# An antibody Fv against a Tevenvirinae phage protein

Target, a Tevenvirinae phage protein or one domain of it: MTDITKQELVWITPIEYADRYIVSAANRYFKADGSELIIPCVRHYSREHHHIIDLLLESGQIQSKMAYDLNQGFIDQYSNYWTRKEALIIATNANQIGRHRPKTWPEDELFSEDLY

Starting antibody Fv: VH: EVQLQESGPSLVKPSQTLSLTCSVTGDSVRSNFWSWIRKFPGNKLEYMGYIDSEGDTYYHPSLKSRISITRDTSKNQYYLQLNSVTTEDTATYYCASGDLDVWGAGTTVTVSS VL: DIVLTQSPATLSVTPGDSVSLSCRASQSIYNALHWYQQKSHESPRLLIKYVNELASGIPSRFSGSGSGTDFTLSINSVETEDFGMYFCQQDRDDPLTFGGGTKLEIK

In silico complex, binder last:
């Protein structure tokens, strides 16, 4: 994963960030047909999230319980999924960073602790 | 280029605690989740557990009473502790990325008096 | 636990032969089956993820097939660097488990 500055992240992501804000952490899973299933969570892989994933596995709705790397992300108020790096740009533009505590390390990725 | 390297003692006495360190370079230990796996004599692999990007853990049920996985983000390291070891814990221990794509070189730990 | 049974335990071949390695799950794991290679004195290396997706840098002579409970790793025209241990692994359900392995050795 390349080291990306805040300005480089804005360049890579063409979507207008001024109209968005991050509302929740979320994991991205895949159904048998290859389509996405985005599951909001308080923290990535929290206890409550595990219970939901267990039910989805048992019903065959998702193929694996694991959401690796870029599949641990966030959702905005329009329910769009964003990676940690993309979500940081959105949250920064919406003034969501630093309100309750300093930005946590690393500086170029969003973590749920950065928000709540 | 993500790289992982295990370190720790190669010999541990029964009933003691096995403590291993995984040093991560090329990625932030906080940006992903990270696993411990071991390979027993006879080539049996066992997934031991992980620590996620939030610092929360999952442990194999058979190990839950005596395993602990922790991390130190300032050192970019994560750790395995396995309490009350027996000779059946003799194995090669690996750290790996959460998707089991990148593995450390492994460290052989013998539990013997 | 989901048990992955690999067969045969040992497969002796001559370079140039084509081979198939079997992995059978004790219950359906859909497509959550991955294959690893481990050569002597090396760590495991991911070969194939999700049954049939070659990992980065893996030669096209490796391929995978199967679904549900029966999975196959195929090596078309074995090369000398292919000898070693092969493991299947599932991440459908907790705990994550590995198969017992197949040793591919020179005849």
């Amino acid at each position: 994963m390349t080291d990306i500055t805040k300005q480089e992240l804005v360049w890579i992501t063409p979507i207008e960030y001024a109209d968005r804000y991050i509302v929740s952490a979320a994991n991205r899973y895949f159904k048998a047909d290859g389509s996405e299933l985005i599951i909001p969570c308080v923290r990535h892989y929290s206890r409550e999230h595990h219970h939901i994933i267990d039910l989805l596995l048992e019903s065959g709705q998702i193929q694996s319980k694991m959401a690796y790397d870029l599949n641990q992300g966030f959702i905005d108020q329009y329910s769009n999924y964003w990676t940690r790096k993309e979500a940081l740009i959105i949250a920064t533009n919406a003034n969501q960073i630093g309100r309750h505590r300093p930005k946590t390390w690393p500086e170029d990725e969003l973590f749920s602790e950065d928000l709540y | 280029e993500v790289q992982l390297q295990e370190s720790g003692p190669s010999l541990v006495k029964p009933s003691q605690t096995l403590s291993l360190t995984c040093s991560v370079t090329g990625d932030s230990v906080r940006s992903n989740f990270w696993s411990w796996i071991r390979k027993f004599p006879g080539n049996k692999l066992e997934y031991m557990g992980y620590i996620d990007s939030e610092g929360d853990t999952y442990y194999h049920p058979s190990l839950k009473s005596r395993i602990s996985i922790t991390r130190d983000t300032s050192k970019n390291q994560y750790y395995l502790q396995l309490n009350s070891v027996t000779t059946e814990d003799t194995a090669t221990y690996y750290c790996a990325s959460g998707d089991l794509d990148v593995w450390g070189a492994g460290t052989t730990v013998t539990v013997s008096s | 636990d989901i048990v992955l049974t690999q067969s045969p335990a040992t497969l002796s071949v001559t370079p140039g032969d084509s081979v198939s390695l079997s992995c059978r799950a004790s219950q359906s794991i859909y497509n959550a089956l991955h294959w690893y290679q481990q050569k002597s004195h090396e760590s495991p290396r991911l070969l194939i993820k999700y049954v049939n997706e070659l990992a980065s840098g893996i030669p096209s002579r490796f391929s995978g097939s199967g679904s549900g409970t029966d999975f196959t790793l195929s090596i078309n025209s074995v090369e000398t660097e292919d000898f070693g241990m092969y493991f299947c692994q599932q991440d459908r359900d907790d705990p994550l488990t590995f198969g017992g392995g197949t040793k591919l050795e020179i005849k």

The site spanned three parts of the target: Arg43 to His50, Leu57 to Gln72, and Arg84 together with Thr104 to Glu113. Antibody residues are marked HC (heavy chain) or LC (light chain) and numbered sequentially along each chain; unmarked residues are the target's. The structures and binding outcomes are all predictions, with no measurements behind them. Each trial was compared with the reference, the best design up to that point.

## The CDR3 loops and the Trp105 patch

Trial 1 combined HC Gly98Tyr with LC Asp94Trp, and the modelled interaction became much weaker. In CDR3 of each chain, the glycine had only grazed Tyr68, while the aspartate had formed a salt bridge with Lys65. The variant could not be placed reliably, so crowding and the lost charge were both possible causes.

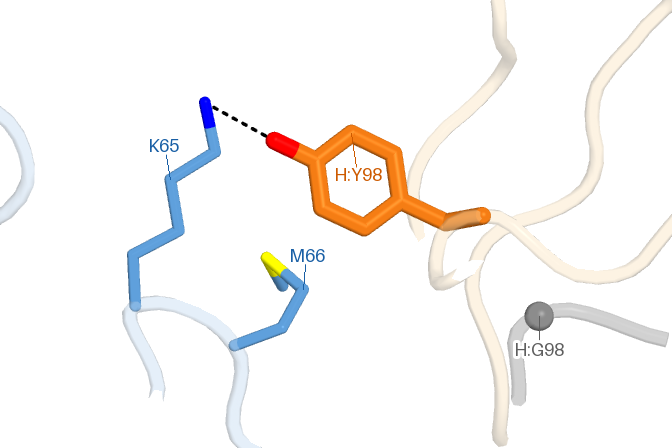
HC Gly98Tyr near Lys65 and Met66, with the old side chain gray, the new one orange and target residues blue. The close-ups each come from a single predicted structure, whose polar contacts are dashed; only those that persist from model to model count as bonds in the text.

Trial 2 paired HC Arg30Val with LC Leu96Met and gave a large predicted loss. The CDR1 arginine had hydrogen-bonded to Thr104 and the Trp105 backbone, lain against Phe111 and formed a salt bridge with Glu113. The leucine had merely brushed Met66. Valine lacks arginine's reach and charge, making it the likelier cause, although no dependable complex emerged to show this.

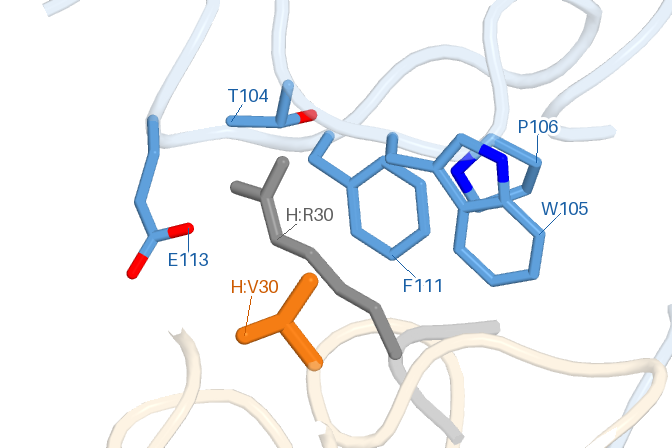
HC Arg30Val beside Thr104, Trp105, Phe111 and Glu113.

In trial 3, HC Arg30Ile and HC Gly98Tyr sent computed binding sharply down, again without a trustworthy placement. Isoleucine cannot supply the arginine's polar bonds, and tyrosine added bulk where glycine had had none. Their effects could not be separated.

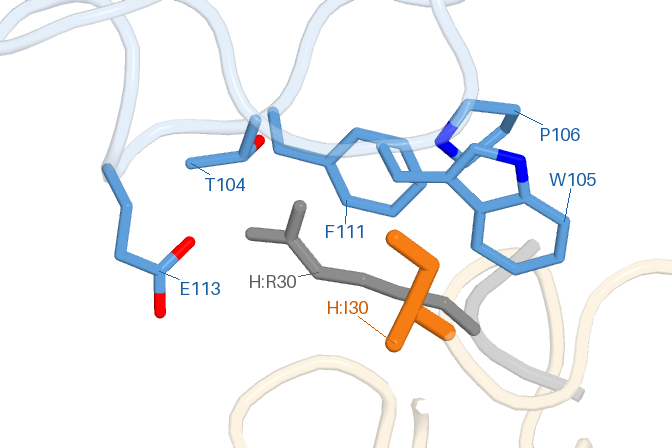
HC Arg30Ile laid onto the earlier design's pose, near Thr104, Trp105, Phe111 and Glu113.

Trial 4 tested HC Ser28Ile alone, for a predicted loss. The serine had rested against Trp105 and Pro106. Such nonpolar neighbours might seem to invite isoleucine, but the variant's position was uncertain, and a small residue may simply have fitted better.

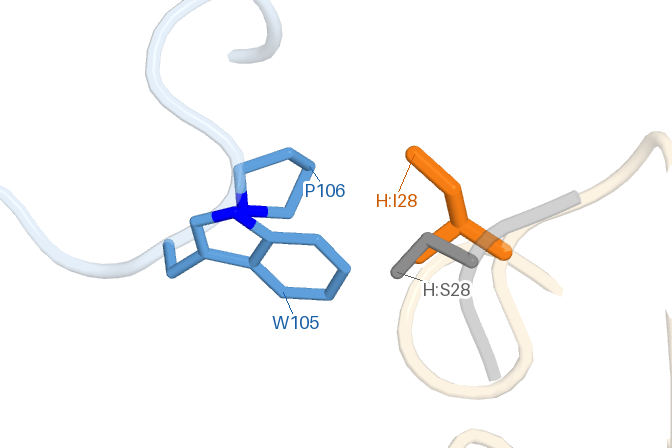
HC Ser28Ile beside Trp105 and Pro106.

## Around Tyr45, Lys65 and Met66

With HC Tyr50Trp and LC Asp91Ile in trial 5, the modelled interaction weakened greatly. Both original residues had touched Met66, and the aspartate had also hydrogen-bonded to Tyr68 and, through its backbone, to Ser64. No reliable complex was obtained. Either the larger ring or the loss of the polar side chain could have been responsible.

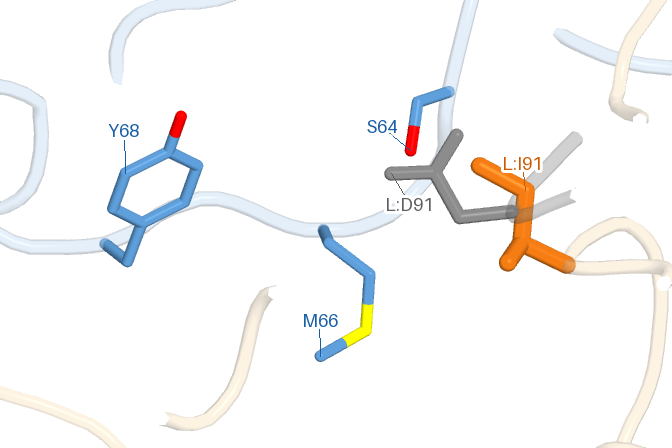
LC Asp91Ile near Ser64, Met66 and Tyr68.

Trial 6 introduced HC Asp52Tyr and LC Asp94Tyr. Computed binding went up, and this became the reference. In CDR2, HC Asp52 had scarcely reached Tyr45, whereas the tyrosine lay against His44 and Tyr45 and hydrogen-bonded to the His44 backbone. LC Tyr94 exchanged the Lys65 salt bridge for packing against Lys65 and Met66. New polar bonds also appeared elsewhere, including a salt bridge from HC Glu54 to Arg84.

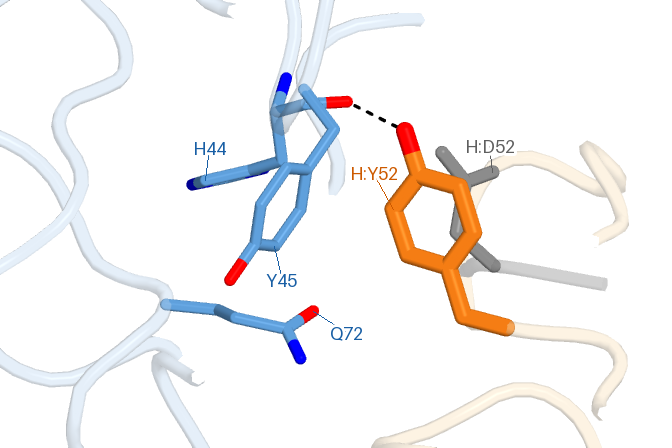
HC Asp52Tyr with His44, Tyr45 and Gln72.

HC Phe33Asp and LC Asp93Glu, in trial 7, produced a large predicted loss. The CDR1 phenylalanine had nestled among Tyr45, Met66 and Tyr68; aspartate offered only a hydrogen bond to Gln72. In CDR3, the longer glutamate lost the salt bridge that LC Asp93 had made with Lys65. Either the vacated hydrophobic space or the broken charge pair could have been costly.

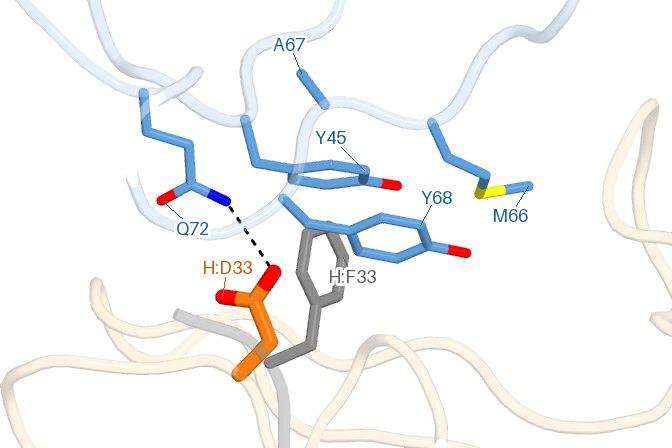
HC Phe33Asp among Tyr45, Met66, Tyr68 and Gln72.

Trial 8 made the reversion LC Tyr94Asp, and the modelled interaction grew stronger. The Lys65 salt bridge returned, apparently worth more than the ring's packing. This new reference differed from the start only by HC Asp52Tyr, which therefore accounted for the predicted gain in trial 6.

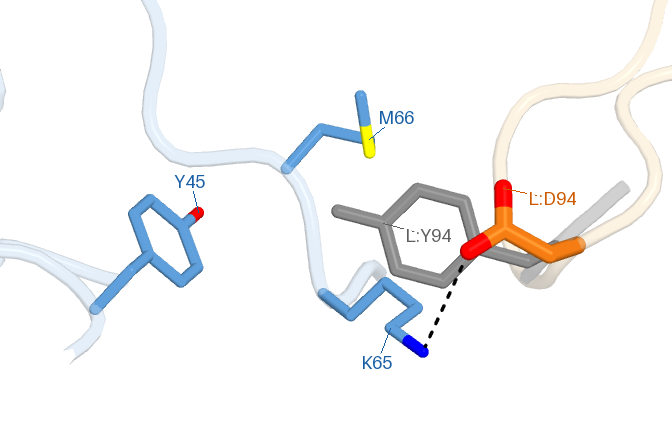
LC Tyr94Asp near Tyr45, Lys65 and Met66.

## HC CDR1 and the Thr104 to Glu113 segment

Trial 9, HC Arg30Tyr, lowered computed binding steeply. Tyrosine still touched Phe111 and hydrogen-bonded to Glu113, but the salt bridge and the bonds to Thr104 and Trp105 were gone. As with valine and isoleucine, the result suggested that this patch needed arginine's charge and hydrogen-bond donors as well as packing.

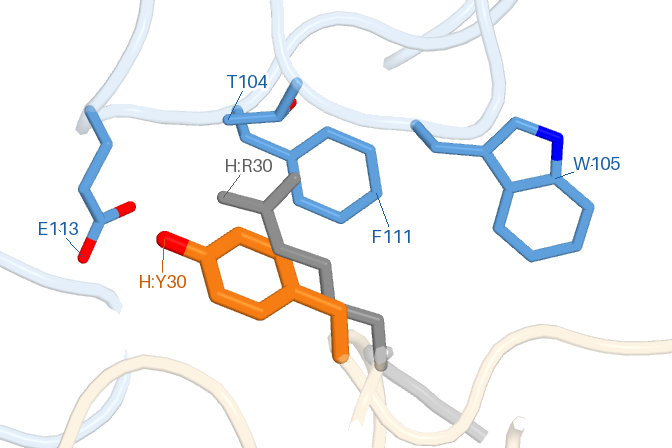
HC Arg30Tyr with Thr104, Trp105, Phe111 and Glu113.

A predicted loss followed HC Ser28Phe in trial 10. The ring kept the contacts with Trp105 and Pro106 and reached Glu109, but framework HC Asn76 left Trp105 and HC Ser53 lost its bond to the His44 backbone. Taken with the isoleucine result, this suggested that bulk here disturbed the surrounding fit.

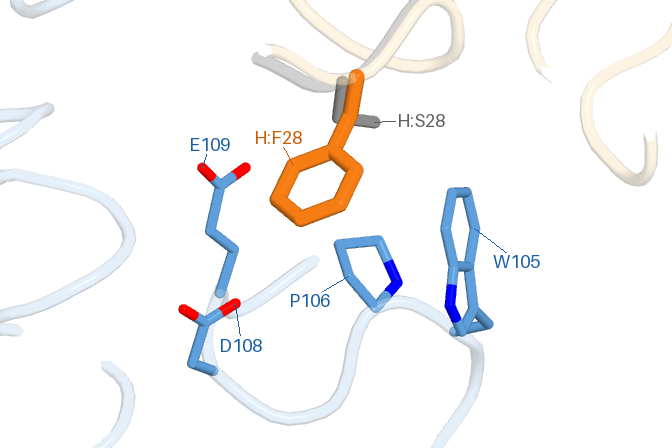
HC Ser28Phe beside Trp105, Pro106, Asp108 and Glu109.

## The stretch from Leu57 to Tyr68

Trial 11 combined LC Asp93Glu with LC Asp94Gly, and the modelled interaction was far weaker. Both aspartates had formed salt bridges with Lys65. Glutamate kept only the contact with Leu57, and glycine hardly reached the lysine. Leaving Lys65 without these partners probably explained the result; as in trial 7, keeping the charge at LC position 93 had not kept the bridge.

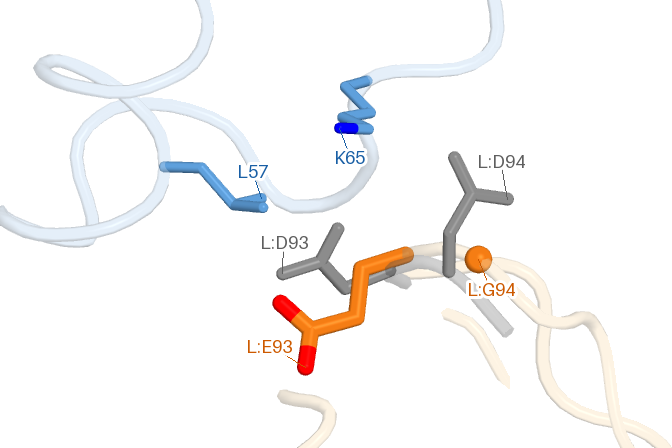
LC Asp93Glu and LC Asp94Gly near Leu57 and Lys65.

LC Arg92Tyr and LC Leu96Phe left computed binding about the same in trial 12, and neither was retained. The arginine had hydrogen-bonded to the backbones of Leu57, Ile62, Gln63 and Lys65. Tyrosine kept only the bond and packing with Leu57, while phenylalanine made fuller contact with Met66 than leucine had. The changes may have cancelled, or both mattered little.

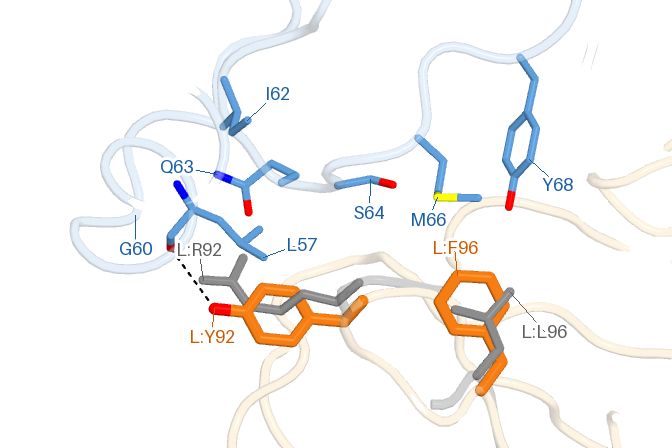
LC Arg92Tyr and LC Leu96Phe with Leu57, Ile62, Gln63, Met66 and Tyr68.

In trial 13, HC Phe33Tyr weakened the modelled interaction. The ring stayed against Met66 and Tyr68 and gained Ala67, but lost Tyr45, as aspartate had. The added hydroxyl found no hydrogen-bond partner on the target, suggesting that this space suited a wholly nonpolar ring.

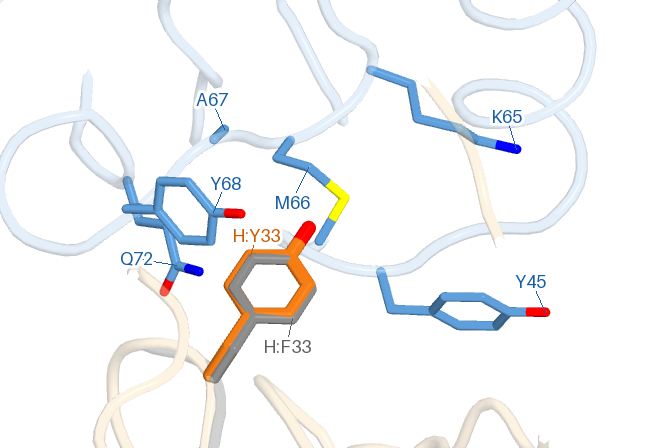
HC Phe33Tyr among Tyr45, Met66, Ala67 and Tyr68.

Computed binding went down with HC Tyr50His in trial 14. The CDR2 tyrosine had leaned on Met66, whereas the smaller, more polar histidine held no consistent contact with the target. Tryptophan had also fared poorly, though with a second mutation, so tyrosine's size may have matched this spot.

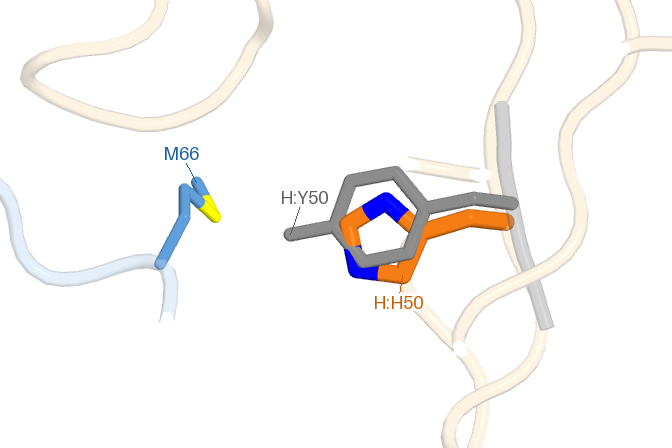
HC Tyr50His beside Met66.

## The light-chain edge of the site

Trial 15 paired HC Tyr58Ser with LC Arg92Met, and a predicted gain made it the reference. HC position 58, in CDR2, had no persistent target contact before or after. Methionine gave up arginine's bonds to Leu57, Ile62 and Gln63, but kept the packing against Leu57 and the backbone bond to Lys65. LC Tyr30 newly touched Leu57 and hydrogen-bonded to its backbone. A more hydrophobic fit around Leu57 may have helped, but neither mutation was tested alone.

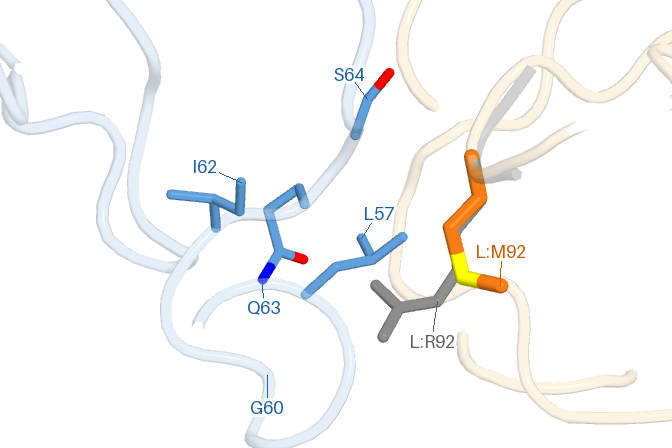
LC Arg92Met with Leu57, Gly60, Ile62, Gln63 and Ser64.

Trial 16, LC Tyr30Asn, made no appreciable difference to computed binding and was not kept. The CDR1 tyrosine had hydrogen-bonded to the Leu57 and Gly60 backbones and lain against both residues and Gln63. Asparagine stayed against Gln63 and bonded to the Ile62 and Gln63 backbones instead. This edge seemed to accept either arrangement.

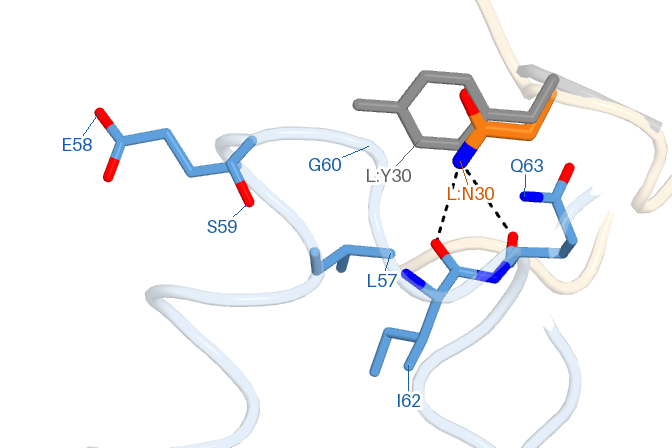
LC Tyr30Asn near Leu57, Gly60, Ile62 and Gln63.

LC Asp91Pro brought a large predicted loss in trial 17. The backbone bond to Ser64 survived, but the hydrogen bond and packing with Tyr68 disappeared, and LC CDR1 lost contacts with Leu57 and Gln63. Neither proline nor the earlier isoleucine could offer Tyr68 a polar side chain, a plausible common cause. Proline may also have constrained the loop.

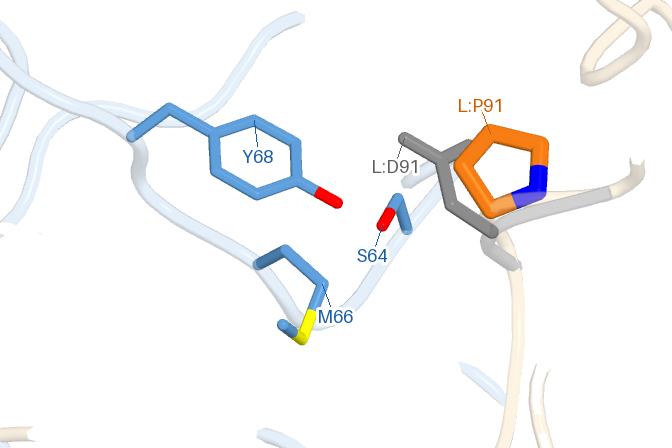
LC Asp91Pro near Ser64, Met66 and Tyr68.

## What the target wants from a binder

The best design came from trial 15 and carried HC Asp52Tyr, HC Tyr58Ser and LC Arg92Met. Its modelled interaction was far stronger than that of the start, and its interface was predicted with confidence.

Final sequence: VH: EVQLQESGPSLVKPSQTLSLTCSVTGDSVRSNFWSWIRKFPGNKLEYMGYIYSEGDTSYHPSLKSRISITRDTSKNQYYLQLNSVTTEDTATYYCASGDLDVWGAGTTVTVSS VL: DIVLTQSPATLSVTPGDSVSLSCRASQSIYNALHWYQQKSHESPRLLIKYVNELASGIPSRFSGSGSGTDFTLSINSVETEDFGMYFCQQDMDDPLTFGGGTKLEIK

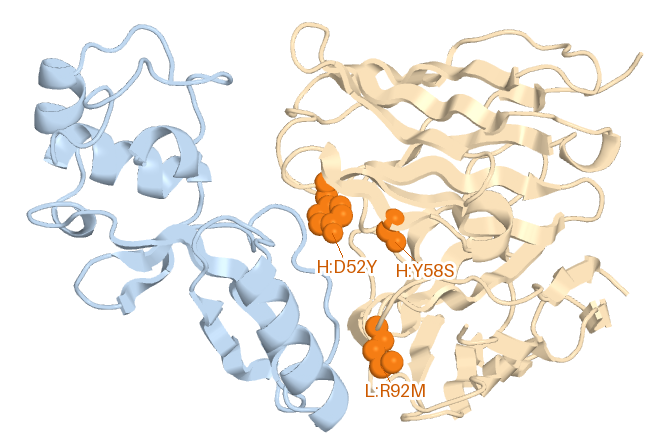
The final complex, with the target pale blue, the antibody pale orange and side chains that differ from the start as orange spheres.

On the heavy chain, the predictions favored arginine at position 30 to bridge Thr104, Trp105 and Glu113, with a small serine at 28 beside it. They also favored aromatic rings around Tyr45, Met66 and Tyr68: HC Phe33, HC Tyr50 and HC Tyr52, the last being the only change from the start whose predicted gain was isolated.

On the light chain, they favored aspartate at 91 for Tyr68, and aspartates at 93 and 94 near Lys65, although the final model showed a salt bridge only from 93. Methionine at 92 suited Leu57, at least alongside HC Ser58, and LC position 30 accepted tyrosine or asparagine.

The predictions argued against bulk at HC 28, uncharged replacements for HC Arg30, polar additions at HC 33 and nonpolar residues at LC 91. Tyrosine at HC 98 and glutamate at LC 93 were also disfavored, though only in paired mutations. Across the site, extra packing generally failed to repay the loss of a well-placed salt bridge.